Nanobody mutants against a bacterial ABM domain protein

A proline, the first of a consecutive pair in a loop, sat between the helix and the strand that framed the site studied here. The target was a bacterial ABM domain-containing protein, and the binder was a 122-residue nanobody. All structures and binding effects described here were computed, not measured.

Target sequence: MSGISKTVVSLQPGKMEEVTKFIDTQAHLVTELEGIIGFAVAVTGTDEVTIIGVYENTKSAEAASATVQKVFSEMAPLMAAPPDRGVYSGVWFGK

Starting nanobody: EVQLVESGGGLVQPGGSLRLSCAASGFTVNDYFVGWFRQAPGQEREFVALIIPGDGSTDYEDSAKGRFTISRDNAKNTVYLQMNSLKPEDTGVYFCAAFKMSEGDPRSKFYWGQGTQVTVSS

Predicted complex (target, then binder):
């Protein structure tokens, strides 16, 4: 069973472009987090993004919390609320 | 059983000062990111200030820099926002929020207070 993280981020009004640019600077995390397979970022509302992380297992997804907190502490001025993150067991299908 | 209780809001004239308190129970504030957000009528909630767990590093929104100071008193399990040189645009409900992700924890923990009103008006 893979580990799947879901992080919902509420943004300050009008900050979508700045957040997108910041998230682009974090692409290197795909090579640095233990057990990570990939990330997807979806725009799920006018001022909301949802980040899906796929990991080899739930332990890897949970172990990523320190890095994730650091990333979100850098985003704090762009956010309207603390991020809402959960880790779930699941399956994913790649090519 | 987990609570954040804000206090210290009120009505002040431009240029005045207020100190907001965020008293926590049910968890240790030093282990959490603690921040202040404000919401003016008809607007979305906006970031004001943040204090980081442990070392106590801080961050502020641009207009608060030099005017506001966030601090933490671990003995009282309380976070403060000292607001000086207040302006009418600082008017709003101020909310305290606490956030933590722990390694090995499947869910982030976050809590909001009820808010305290700050009105800056001549």

Numbering ran sequentially along each chain and followed no antibody scheme. All mutations were in the binder, and each mutant was built from and compared with the working design, the best one up to that point.

I52R/F99W/K100Y/F110T changed one CDR2 and three CDR3 residues of the starting nanobody, which had no reliable pose from which to read contacts. The mutant was expected to be a far stronger binder and became the working design. Arg52 hydrogen-bonded to the backbone and side chain of target Ser73, and Tyr100 lay against target Gln69. Trp99 covered the target's Pro82 and Pro83, with Thr110 also meeting Pro82. A broad aromatic face generally suits proline rings, but the gain could not be assigned to any one mutation.

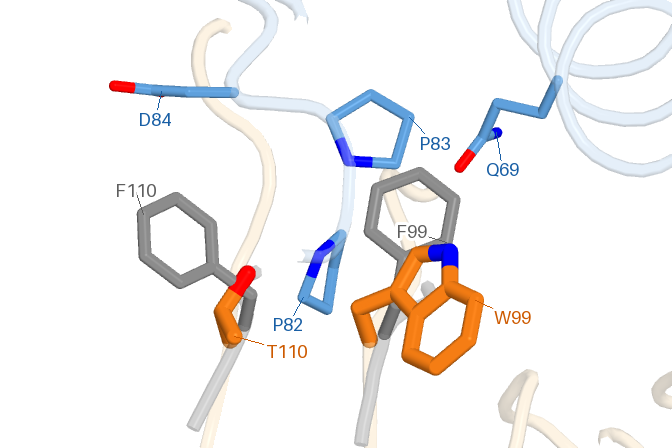
F99W and F110T near target Gln69, Pro82, Pro83 and Asp84, with old side chains gray, new ones orange and target residues blue. The close-ups each come from a single predicted structure, whose polar contacts are dashed; the discussion ignores those that don't recur across predictions.

R52S/D59S/Y100L/P106V replaced Arg52, bonded to target Ser73; Asp59, grazing target Ser73 and Glu74; Tyr100, on target Gln69; and Pro106, whose backbone bonded to that of target Val87. The set was predicted to be damaging and was dropped. Val106 kept the backbone bond and binder Met101 gained packing on Gln69, but Ser52 made no lasting contact, and Ser59 and Leu100 only brushed the target. Losing the Ser73 bonds and the aromatic packing probably contributed.

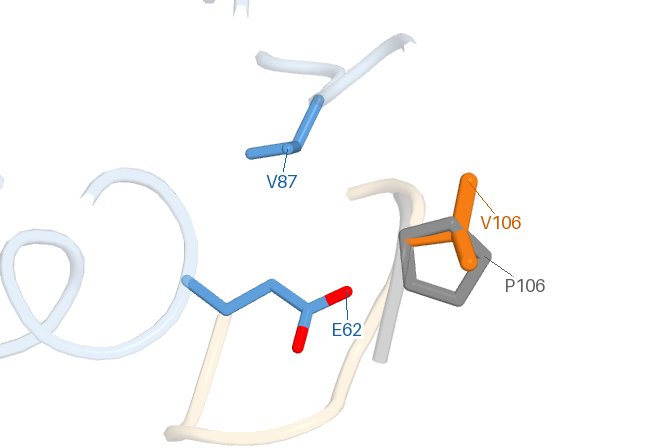
P106V beside target Glu62 and Val87.

W99M/D105K exchanged the tryptophan on the target's proline pair and an aspartate that just reached target Glu62. A far weaker binder was expected, and the working design stood. The mutant could not be placed reliably, so its contacts were unknown. Flexible methionine may have been a poor substitute for the flat indole, although the charge reversal could also have mattered.

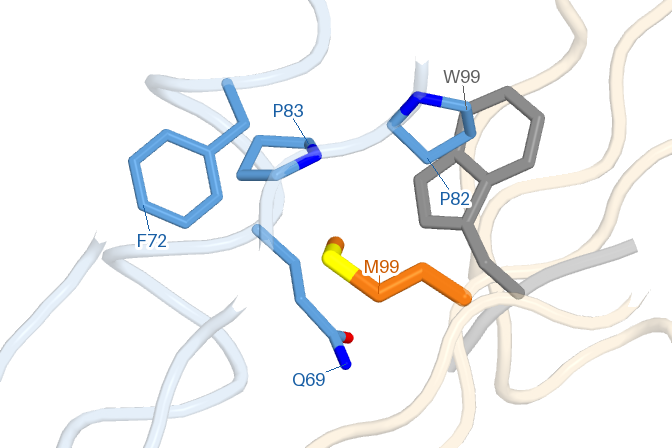
W99M with target Gln69, Phe72, Pro82 and Pro83.

W99F/G104P altered the same tryptophan along with Gly104, which lightly touched target Glu62. This pair was predicted to be severely damaging and was not kept. No dependable pose emerged. Phenylalanine offered a smaller ring and proline restricted the CDR3 backbone, and either could have been responsible.

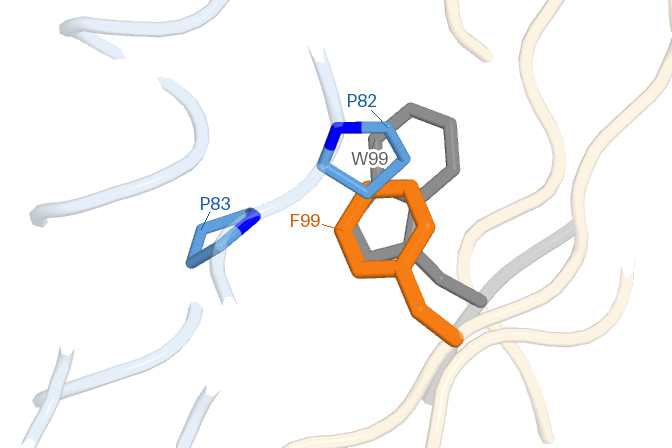
W99F at target Pro82 and Pro83.

In L50D/S108N, the original Leu50 had skimmed target Ser73 and Ala76, while Ser108 had rested on target Arg85 and bonded to its backbone through both main chain and side chain. The mutant was expected to be a much weaker binder and was set aside. It had no credible pose. Possible causes were the cost of burying a carboxylate against the helix and the loss of serine's short hydroxyl beside the strand.

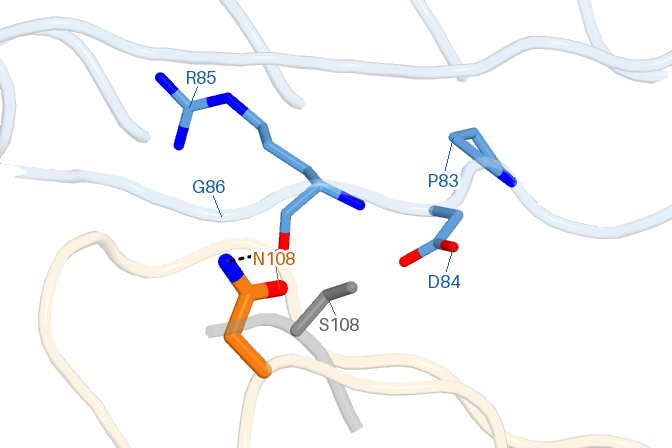
S108N alongside target Pro83, Asp84, Arg85 and Gly86.

G104P alone replaced the glycine at the fringe of target Glu62. It was predicted to be highly damaging, so glycine stayed. Pro104 only grazed Glu62 and Val87 on the target. Binder Met101 shifted its packing from Val87 to target Gln69, and binder Pro106 lost its backbone bond to Val87. Glycine probably allowed a loop shape that held its neighbors against the strand, which would explain why a residue with so little contact mattered.

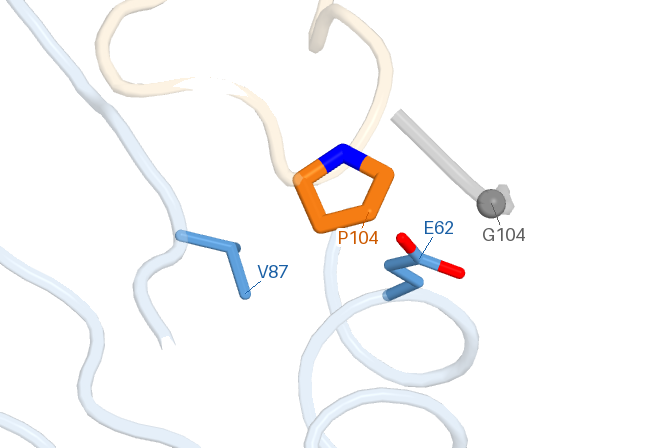
G104P near target Glu62 and Val87, with the old binder laid onto the new pose.

R52E/Y100I/D105N/R107K changed the arginine bonded to target Ser73, the tyrosine on target Gln69, the aspartate near target Glu62 and the arginine lying against target Tyr88. The expectation was a far weaker binder, and none of these was retained. Glu52 formed a salt bridge with target Lys70, but Ile100 and Lys107 made only marginal contacts and Asn105 had no steady partner. Binder Met101 left the target's Gly86 and Val87 for Gln69 and Phe72. The new charge pair apparently could not offset the lost hydrogen bonds and strand packing.

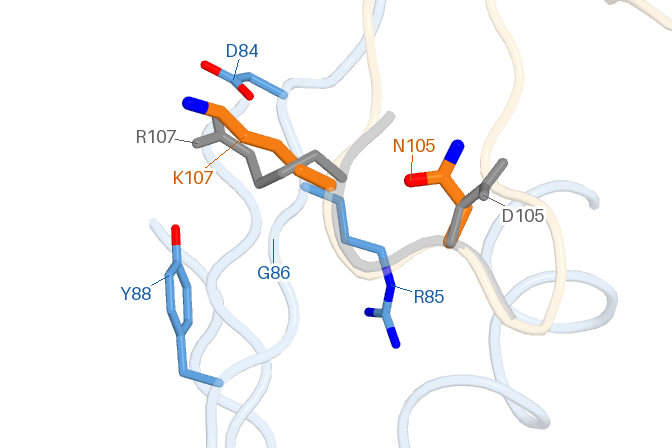
R107K and D105N with target Asp84, Arg85, Gly86 and Tyr88.

F33Y/R52D/G104M/S108G involved CDR1 Phe33, which sat on target Gln69 and Ser73, as well as the glycine near target Glu62 and the residues bonded to target Ser73 and Arg85. Predicted to be very damaging, the combination was discarded. No trustworthy pose was obtained. It removed hydrogen-bonding side chains from both the helix and strand contacts, a plausible cause that could not be separated from the other changes.

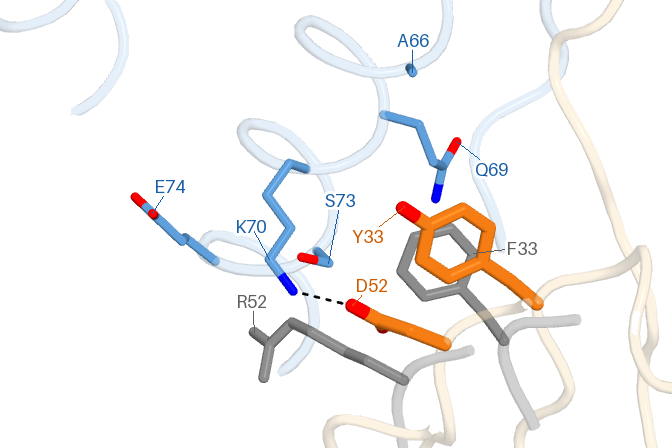
F33Y and R52D facing target Gln69, Lys70, Ser73 and Glu74.

F33P/R52N/D59N/S108N replaced three binder residues gathered around target Ser73, plus the serine on target Arg85. This mutant was expected to be a much weaker binder and was not adopted. Asn52 and Asn59 both hydrogen-bonded to Ser73, but Pro33 reached only target Gln69. Asn108 kept the main-chain pairing with Arg85 without the side-chain bond. Binder Leu50 and Trp99 gained helix contacts, whereas Met101 lost its bond to Gln69 and its packing on target Gly86 and Val87. Polar contacts at Ser73 seemed insufficient once CDR3 had loosened.

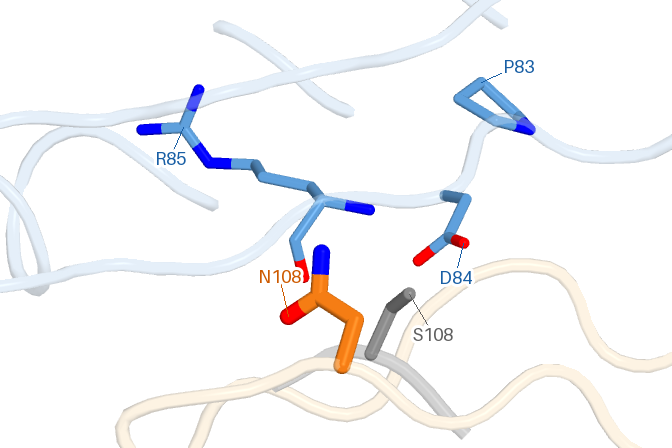
S108N next to target Pro83, Asp84 and Arg85.

M101D replaced a methionine that lay across target Arg85, Gly86 and Val87 while its backbone bonded to target Gln69. The mutation was predicted to be severely damaging, and methionine was retained. The model gave no reliable complex. A short, charged side chain probably could not fill the space between helix and strand, and would have been costly to strip of water.

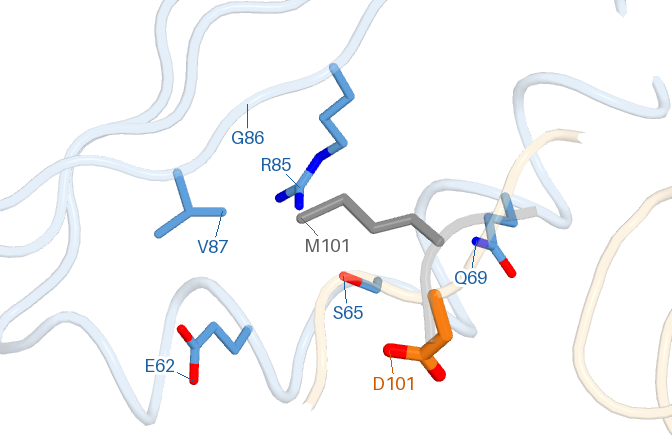
M101D among target Gln69, Arg85, Gly86 and Val87.

A97Y/E103P changed two lightly engaged CDR3 residues, Ala97 near target Pro82 and Glu103 near target Glu62 and Ala63. The pair was predicted to be advantageous and entered the working design. Tyr97 packed against Pro82, and Pro103 against target Arg85, Gly86 and Val87. Binder Leu50, Arg52 and Trp99 gained helix packing, while Phe37 lost contact with target Ala81 and Pro82, and Met101 with Gly86. Better cover of the proline, removal of an acid near Glu62, or both could have helped.

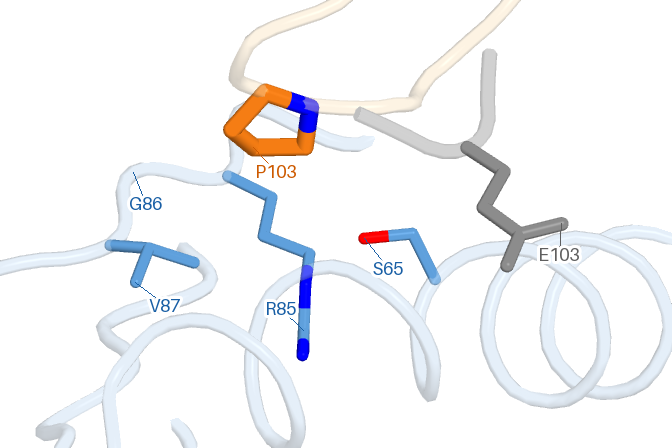
E103P near target Ser65, Arg85, Gly86 and Val87, with the old binder superposed on the new pose.

L50R replaced the leucine that now rested on target Ser73. A much weaker binder was predicted, so leucine remained. The mutant had no dependable pose. Arginine may have been too long and too polar for this spot, and a dislike of charge would also fit the earlier mutant containing Asp50.

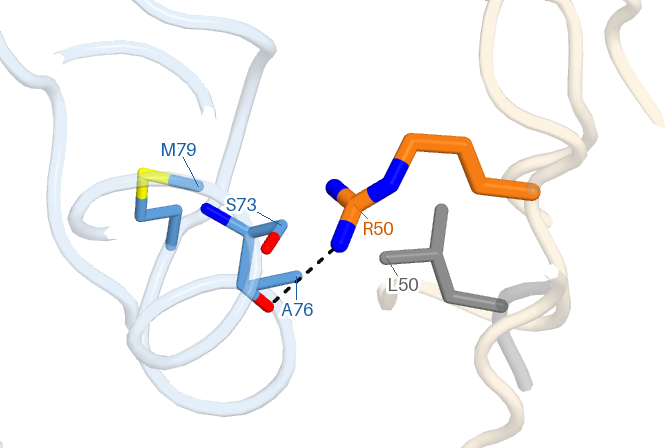
L50R by target Ser73, Ala76 and Met79.

S102H/T110L exchanged a serine that brushed target Glu62 and Ser65 and the threonine on target Pro82. Together they were predicted to be highly damaging, and both were left behind. The complex could not be modelled with confidence. Both side chains grew, so crowding was a possible cause, consistent with the bulky Phe110 of the starting nanobody, but neither position was tested alone.

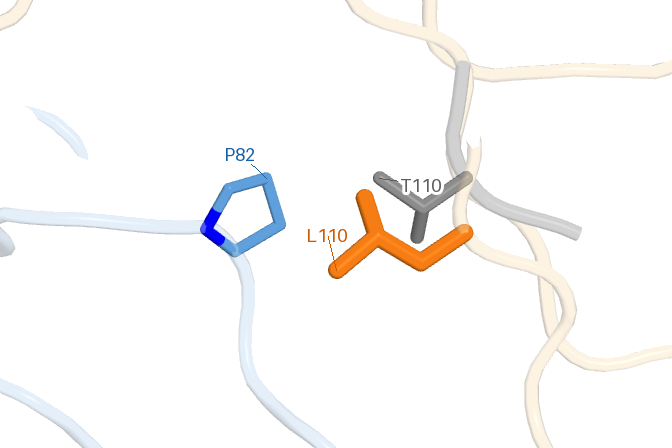
T110L at target Pro82.

F33W enlarged the ring lying on target Gln69 and Ser73. The mutant was expected to be a far weaker binder, and phenylalanine was kept. Trp33 touched the same residues. Binder Leu50 came off Ser73 and Pro103 off target Arg85 and Gly86, yet binder Pro106 and Ser108 gained backbone bonds to the strand. These mixed changes did not readily explain so large a loss, though the larger ring may have displaced its neighbors.

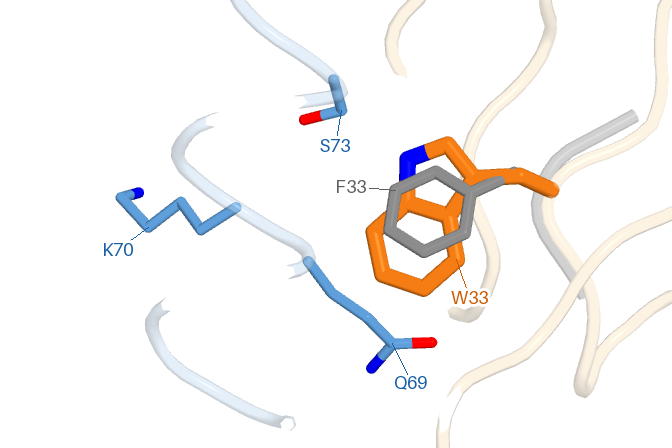
F33W against target Gln69, Lys70 and Ser73.

P103T replaced the proline packed along target Arg85, Gly86 and Val87. It was predicted to be advantageous and was carried into the working design. Thr103 lay against Ala63 and Ala66 of the target helix. Binder Pro106 gained packing on target Glu62 and a backbone bond to Val87, and binder Phe37 met target Ala81 again, although Leu50 and Met101 each gave up some helix contact. A small, neutral residue less rigid than proline may have let CDR3 fit helix and strand together.

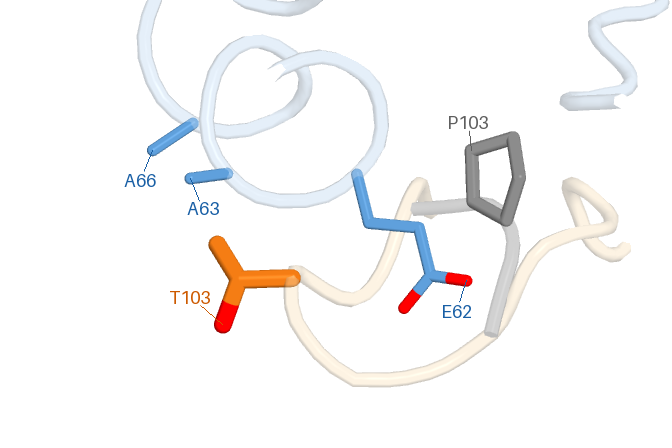
P103T near target Glu62, Ala63 and Ala66, with the old binder overlaid on the new pose.

R52S/D55T/Y97A/D105S changed Arg52 on target Ser73, Tyr97 on target Pro82, Asp105 at the edge of target Glu62, and Asp55, which had no steady partner. The set was predicted to be very damaging and was rejected. No reliable pose remained. Shortening the side chains at 52 and 97 likely removed support at both the helix and the proline loop, though the individual effects were unresolved.

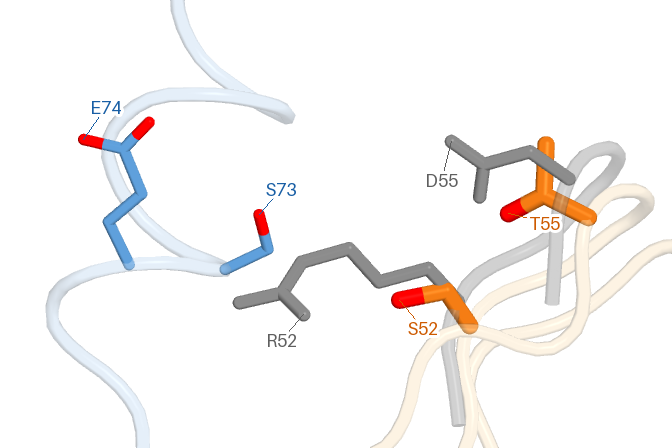
R52S and D55T near target Ser73 and Glu74.

The best design overall was the working design reached with P103T, which differed from the start by I52R/A97Y/F99W/K100Y/E103T/F110T. It had a confidently modelled interface and was expected to be a far stronger binder than the starting nanobody.

Final sequence: EVQLVESGGGLVQPGGSLRLSCAASGFTVNDYFVGWFRQAPGQEREFVALIRPGDGSTDYEDSAKGRFTISRDNAKNTVYLQMNSLKPEDTGVYFCYAWYMSTGDPRSKTYWGQGTQVTVSS

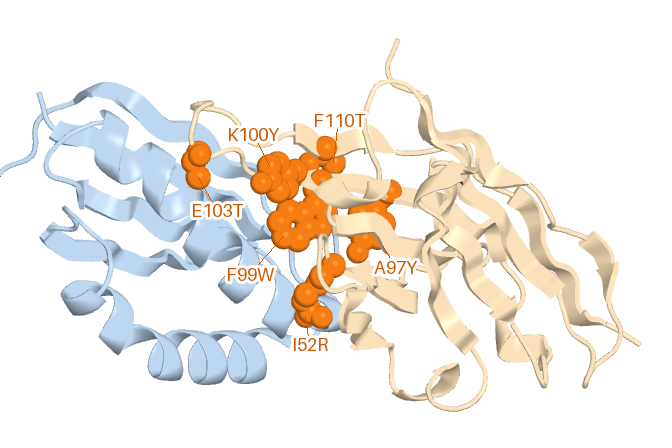
The whole final complex, with the target pale blue, the binder pale orange and side chains that differ from the start as orange spheres.

The predictions favored a binder that engaged the target's loop, helix and strand together. On the nonpolar loop from Ala80 to Pro83, they favored aromatic cover from binder Trp99 and Tyr97, supported by framework Phe37 and Trp112 and a compact Thr110. On the helix, target Gln69 and Ser73 were best served by phenylalanine at binder position 33, a long hydrogen-bond donor in Arg52 and an aromatic Tyr100, while small, neutral Thr103 suited the target's alanines. Binder Met101 supplied a flexible, nonpolar bridge from helix to strand. Along the strand, binder Pro106 and Ser108 paired with the backbones of target Val87 and Arg85, and binder Arg107 lay on target Tyr88.

The clearest things to avoid in the binder, each isolated by a single mutation, were arginine at 50, aspartate at 101, proline at 104 and tryptophan at 33. With less certainty, because the mutations came in groups, the predictions also disfavored smaller side chains at 52, 99 and 100, replacement of Ser108, and added bulk at 102 or 110.